# Mutating a helical minibinder against a GIY-YIG domain protein

The starting design is a 64-residue minibinder made of two helices joined by a loop. Its target is a GIY-YIG domain-containing protein from Xanthobacteraceae.

Target sequence: MNILLAPSLPWTDRAALPNEPGVYVIAKEGEVIYVGKTWGGEGLRGRIGDFHRSATTGMKGHAGGVTYFGKFGAIDPAPMSVSVHVPVIIRRDSDVLYPYIQYVERRLIWEHVERHGRLPRCNSE

Starting binder sequence: SRKARIRRLFRRAVKAILDFLDFNIREAARTVGSEEFRRRARLVRQGNAAFERVVAEYERLMAQ

Co-folded model of the target and the binder:
Amino acid sequence: MNILLAPSLPWTDRAALPNEPGVYVIAKEGEVIYVGKTWGGEGLRGRIGDFHRSATTGMKGHAGGVTYFGKFGAIDPAPMSVSVHVPVIIRRDSDVLYPYIQYVERRLIWEHVERHGRLPRCNSE
Amino acid sequence: SRKARIRRLFRRAVKAILDFLDFNIREAARTVGSEEFRRRARLVRQGNAAFERVVAEYERLMAQ
Repeated sequence: MNILLAPSLPWTDRAALPNEPGVYVIAKEGEVIYVGKTWGGEGLRGRIGDFHRSATTGMKGHAGGVTYFGKFGAIDPAPMSVSVHVPVIIRRDSDVLYPYIQYVERRLIWEHVERHGRLPRCNSE
Repeated sequence: SRKARIRRLFRRAVKAILDFLDFNIREAARTVGSEEFRRRARLVRQGNAAFERVVAEYERLMAQ
């Protein structure tokens, strides 16, 4: 199974993200800096909004965004992009959907570690 | 019930795969660049193949 990410979206276009559960990959200047997931009610769009708010202010709401703020200061959208995976599985009940999303997120983190020898910069303090 | 049993087996199989991924992610800083890391990477790839089979089998059994 290949995990297919949609083409990256400029951060300034993040409002176009779907209100779907899934996995997201955030890049800064082309470097992946955070991999996360959501199955919340506002989906990928809402969760990326949470990241943006925490990365702008340092206030809690999204742990990756808080880490971003601590490492880089307030987010500048210009070098930022996001790519998402919306599940394509037949069964989308919580018994399958949530483990599937967890697996995809963890596999993408692992693949980053395999390639770069470290976690994405905002997946660790 | 049959569906409850299938769900339970699925959750256990996926949990094992996820726990192994999580373990190796946590150990990456210590092991990267070593033979241990390369061995673990091979096992993680086997787990990816196992996950594909587990999902496919679950979908097949639940469609019956």

All structures and binding outcomes here are computational predictions, and none has been measured.

Both binder helices lie along the target helix that carries P99, Y103, R106 and W110. From binder helix 1, L18, L21 and I25 cover the stretch from target Q102 to W110. From helix 2, F37 and V44 meet target W110, while F51 and E52 sit near target M1. Each variant is built from, and compared with, the best design so far, called the incumbent.

## L18Y, L21F and E52K

This variant is a much poorer predicted binder. In helix 1, Y18 loses the leucine's contact with target Y103, and F21 makes no stable contact where L21 met Y103, R106 and W110. In helix 2, K52 gives up a hydrogen bond to the target's M1 backbone. Either the bulky rings or the charge reversal could be responsible.

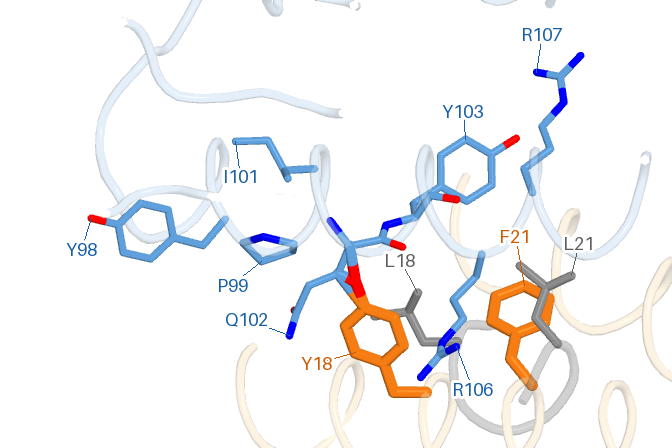
L18Y and L21F near target Q102, Y103 and R106, with old side chains in gray, new ones in orange and target residues in blue. Only one of the repeated predictions is pictured each time, with dashes for its possible hydrogen bonds; a bond that most other predictions lack is treated as absent in the text.

## F10I and R45Q

Together these mutations are predicted to be neutral. I10 rests on target V96 as the phenylalanine did, while Q45 drops helix 2's salt bridge to target E114. Neither the ring nor that ion pair appears essential.

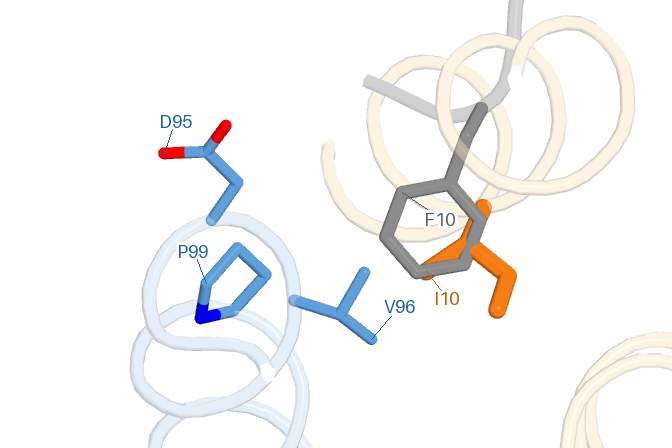
F10I beside target D95, V96 and P99.

## I17S, F37P and E52P

This combination is expected to hurt badly. S17 still touches target Y103, but P37 trades W110, V113 and E114 for G117, and P52 loses the hydrogen bond to M1. Proline lacks a backbone amide hydrogen, so the substitutions may also distort helix 2.

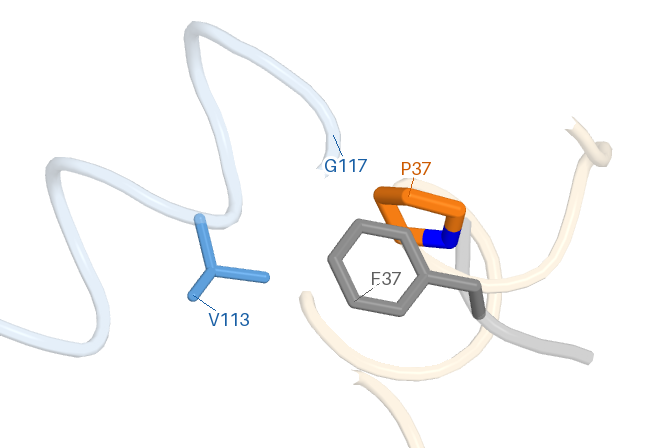
F37P near target V113 and G117, with the old binder laid onto the new pose.

## L18I, N24Y and F37L

Predicted binding falls sharply. I18 no longer reaches target R106, L37 loses V113, and Y24 simply retains the asparagine's contact with W110. Binder L21 also slips off W110. Thinner packing along the target helix is a plausible cause.

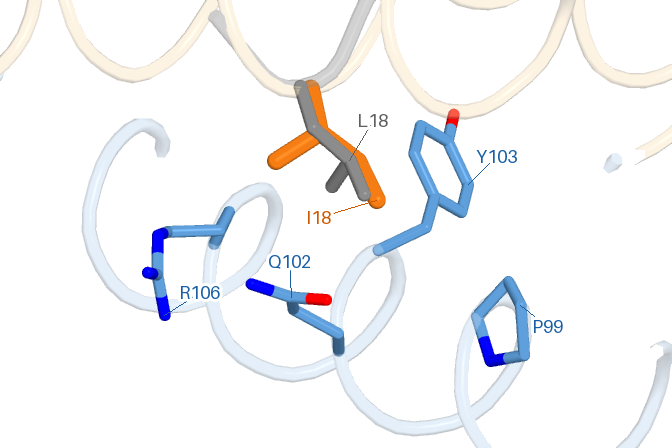
L18I among target P99, Q102, Y103 and R106.

## I25F and F51I

The pair is predicted to be strongly deleterious. F25 leaves target R106 and reaches toward V113 and L119, while I51 keeps Y103 but loses M1 and Y100. Binder L21 lets go of Y103 and R106, suggesting that new contacts at the edge do not repay losses at the center.

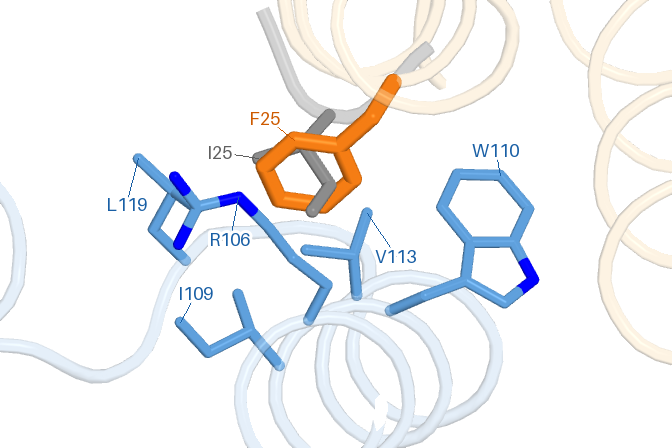
I25F with target R106, I109, W110, V113 and L119.

## N48D, F51L and E59L

These mutations give a poorer predicted binder. D48 exchanges a hydrogen bond to target Y103 for a salt bridge with R107, and L59 only grazes V96. L51, like isoleucine before it, holds Y103 alone. The new ion pair apparently cannot offset the lost contacts.

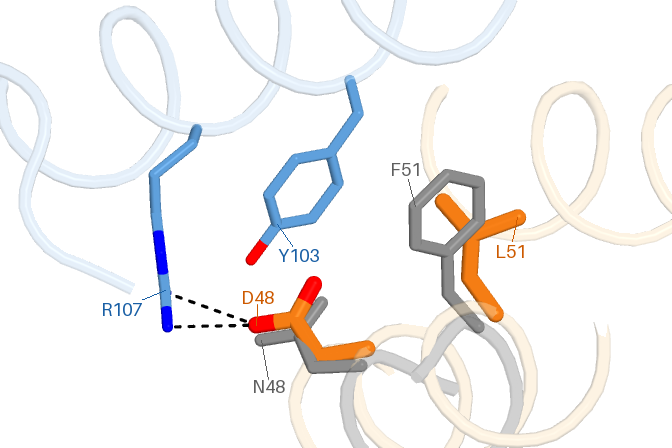
N48D and F51L by target Y103 and R107, with the old binder laid onto the new pose.

## F10H, L21A and F51I

A large loss of affinity is predicted. H10 adds a hydrogen bond to the target's D95 backbone, but A21 makes no lasting contact and I51 again touches only Y103. The binder shifts, perhaps because two of its central hydrophobic side chains have shrunk at once.

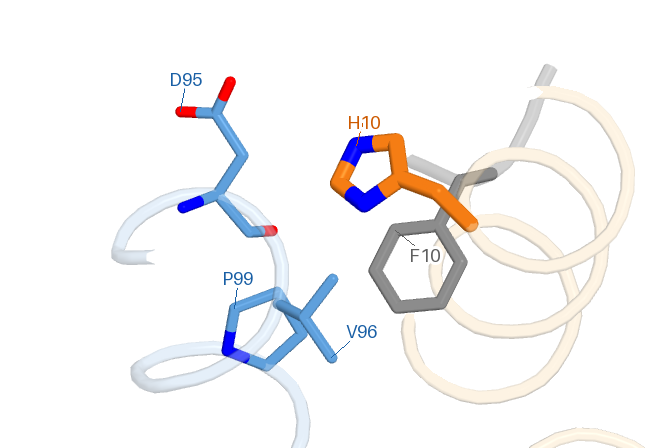
F10H next to target D95, V96 and P99.

## R11Q, E57D and E59R

This set is expected to help, and it becomes the incumbent. The mutated residues explain little: Q11 and D57 have no persistent target contact, and R59 only brushes I89, I90 and V96.

The binder does settle differently. L18 gains target P99 and a backbone hydrogen bond to R106, and A28 meets W110, although L21 loses R106 and W110. In this pose, binder E52 hydrogen-bonds to Y103 and pairs with R107. The benefit may come from this reseating, and no one mutation can be credited.

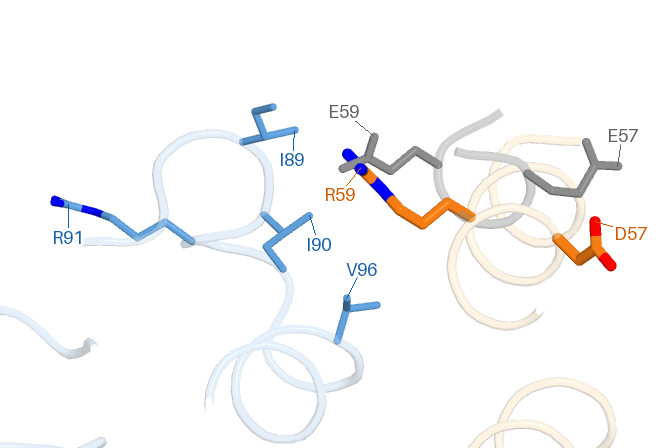
E59R and E57D, shown with target I89, I90, R91 and V96.

## I25F, A41L and F51W

Against the new incumbent, this is a far poorer predicted binder. F25 abandons target R106 and W110 for I109 and L119. L41 and W51 keep their predecessors' partners, but binder F37 loses W110 and E52 loses its packing on Y103. The larger side chains may crowd their neighbors off the target.

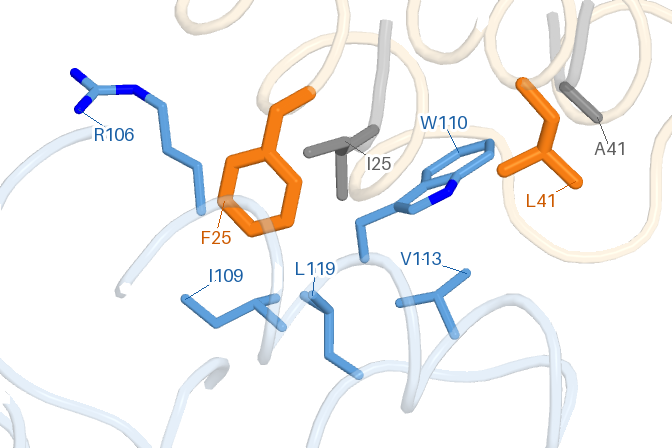
I25F and A41L around target R106, I109, W110, V113 and L119.

## D22G, V44F and E52R

The predicted effect is strongly deleterious. F44 extends from target W110 to R106 and R107, but R52 loses the glutamate's bonds to Y103 and R107, retaining only contact with M1. A positive charge probably suits this arginine-bearing surface poorly. G22 gives up little contact, though glycine may loosen helix 1.

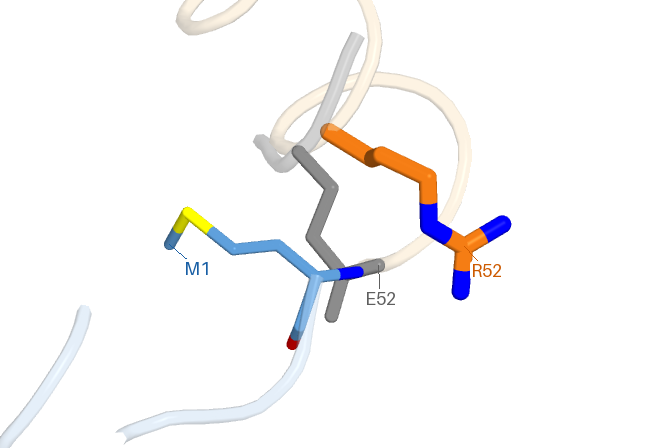
E52R beside target M1, with the old binder laid onto the new pose.

## L18V and E52L

Predicted binding is essentially unchanged. V18 keeps target Q102 and Y103 but loses P99 and R106, and L52 touches only M1. Elsewhere, binder R7 switches its salt bridge from D95 to D93, and F10 gains I90. These adjustments may compensate, so the original contacts at 18 and 52 are not indispensable.

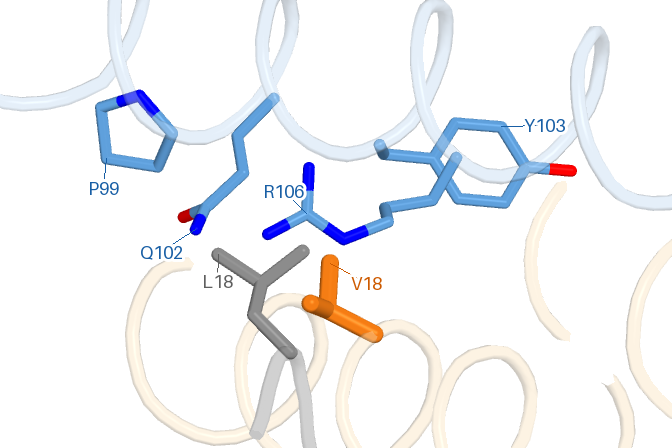
L18V among target P99, Q102, Y103 and R106.

## F10A and D22L

These mutations are expected to make little difference. A10 loses target V96, while L22 lies against R106, which the aspartate scarcely reached. The effects may cancel, or both helix 1 positions may simply be permissive.

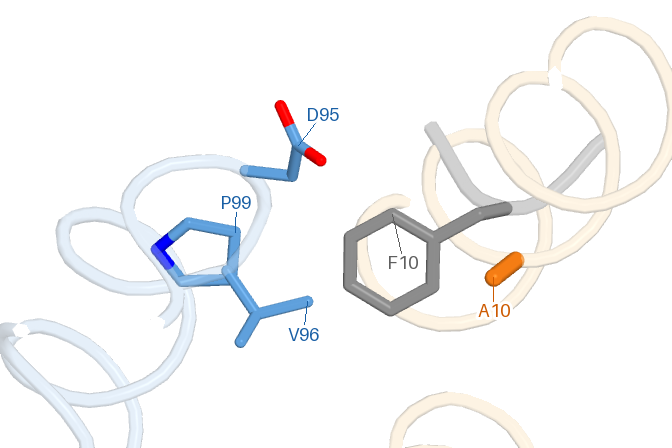
F10A near target D95, V96 and P99.

## I25R and R59K

This pair is expected to hurt severely. R25 keeps target W110, adds I109 and hydrogen-bonds to the E125 backbone, but leaves R106, as does binder L18. K59 makes the same faint contacts as arginine. The likelier culprit is therefore I25R, which brings charge into a largely hydrophobic patch near target R106.

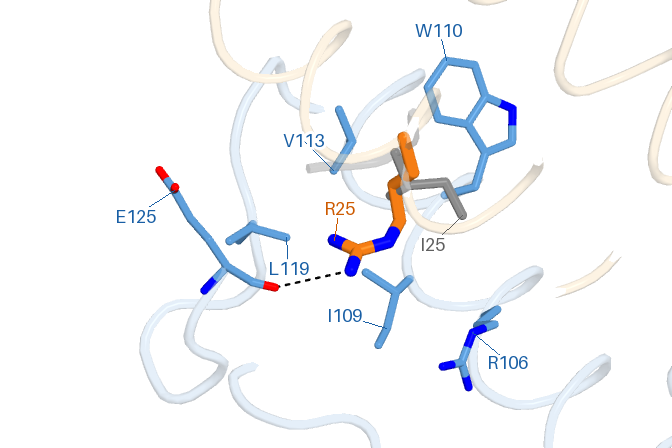
I25R with target R106, I109, W110 and E125.

## A29M, A41L and F51Y

The result is a much weaker predicted binder. M29 touches the same target residues as alanine, V113 and L119, and L41 adds E114. Y51 gains M1 but loses P99 and Y100, while binder L18 leaves P99 and I25 leaves R106. Added bulk again seems to disturb the central fit.

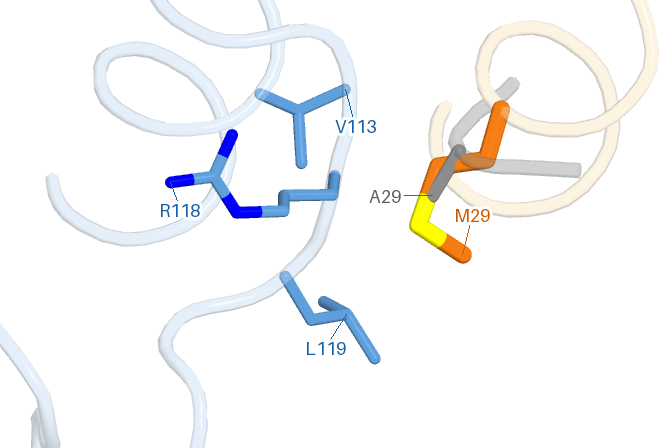
A29M against target V113, R118 and L119.

## F37Y and R59Q

This variant is predicted to be beneficial and takes over as the incumbent, retaining R11Q and E57D. Y37 packs against target W110 just as phenylalanine did. Near the end of helix 2, Q59 turns glancing contacts into hydrogen bonds with the I90 backbone and R91, and rests on V96. A neutral amide plausibly suits R91 better than another positive charge, although the two mutations are not tested separately.

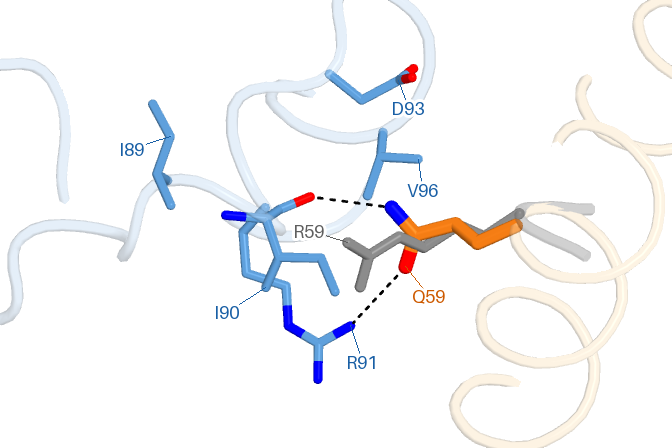
R59Q alongside target I90, R91 and V96.

## R7L and D22E

The predicted outcome is neutral. L7 still touches target D95 without the salt bridge, and E22 remains at the fringe of R106. Binder R26 gains a hydrogen bond to the N123 backbone. The ion pair at the start of helix 1 appears replaceable.

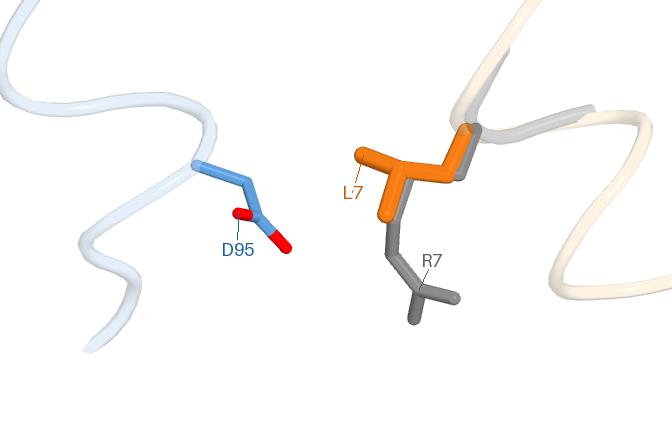
R7L beside target D95.

## Q11N and E52L

Here the mutations are expected to hurt. N11 loses only a marginal contact with target D95, but L52 gives up hydrogen bonds to M1 and Y103 and the salt bridge to R107. Binder L18 also loses P99 and its hydrogen bond to R106. Because E52L was tolerated alongside L18V, its cost may depend on the surrounding sequence, or Q11N may contribute.

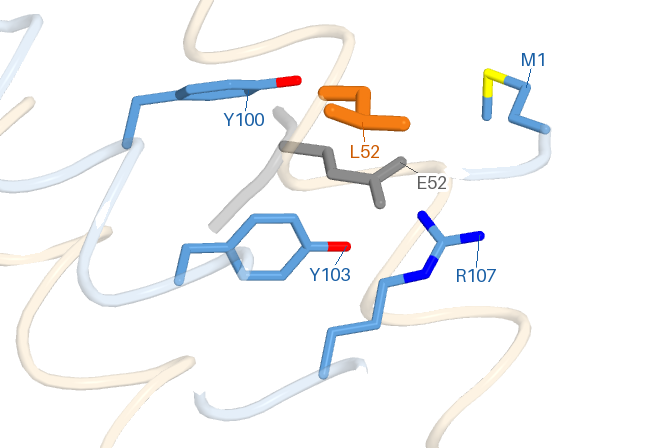
E52L among target M1, Y100, Y103 and R107.

## The resulting design

The best design carries R11Q, F37Y, E57D and E59Q, the last reached by way of arginine. It is a far better predicted binder than the starting design, with a confidently modelled interface.

Final binder sequence: SRKARIRRLFQRAVKAILDFLDFNIREAARTVGSEEYRRRARLVRQGNAAFERVVADYQRLMAQ

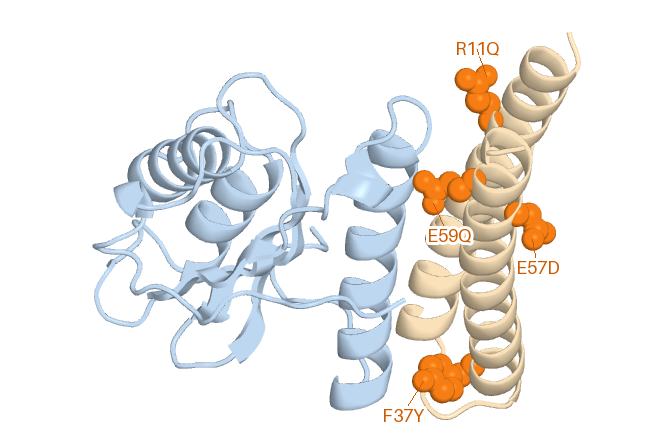
The final complex, with the target in pale blue, the binder in pale orange and side chains that differ from the start as orange spheres.

## What this target wants

The predictions favor close hydrophobic packing along the target helix from P99 to W110. On binder helix 1, that means medium aliphatic side chains at 18, 21 and 25, especially isoleucine at 25 against target R106 and W110. On helix 2, they favor phenylalanine at 51 against P99, Y100 and Y103, and an aromatic ring at 37 against W110. Small residues at 29, 41 and 44 appear to leave room for this fit.

The preferred polar residues are glutamate at binder position 52, meeting target M1, Y103 and R107, and glutamine at 59, meeting I90 and R91. Binder positions 7, 10, 22 and 45 accept some substitution with little predicted effect.

The predictions argue against helix-breaking residues, positive charge at 25 or 52, added bulk around W110 and replacement of F51. Since every variant combines mutations, these preferences are inferences, firmest at 25 and 51, where each substitution tried belongs to a poorer predicted binder.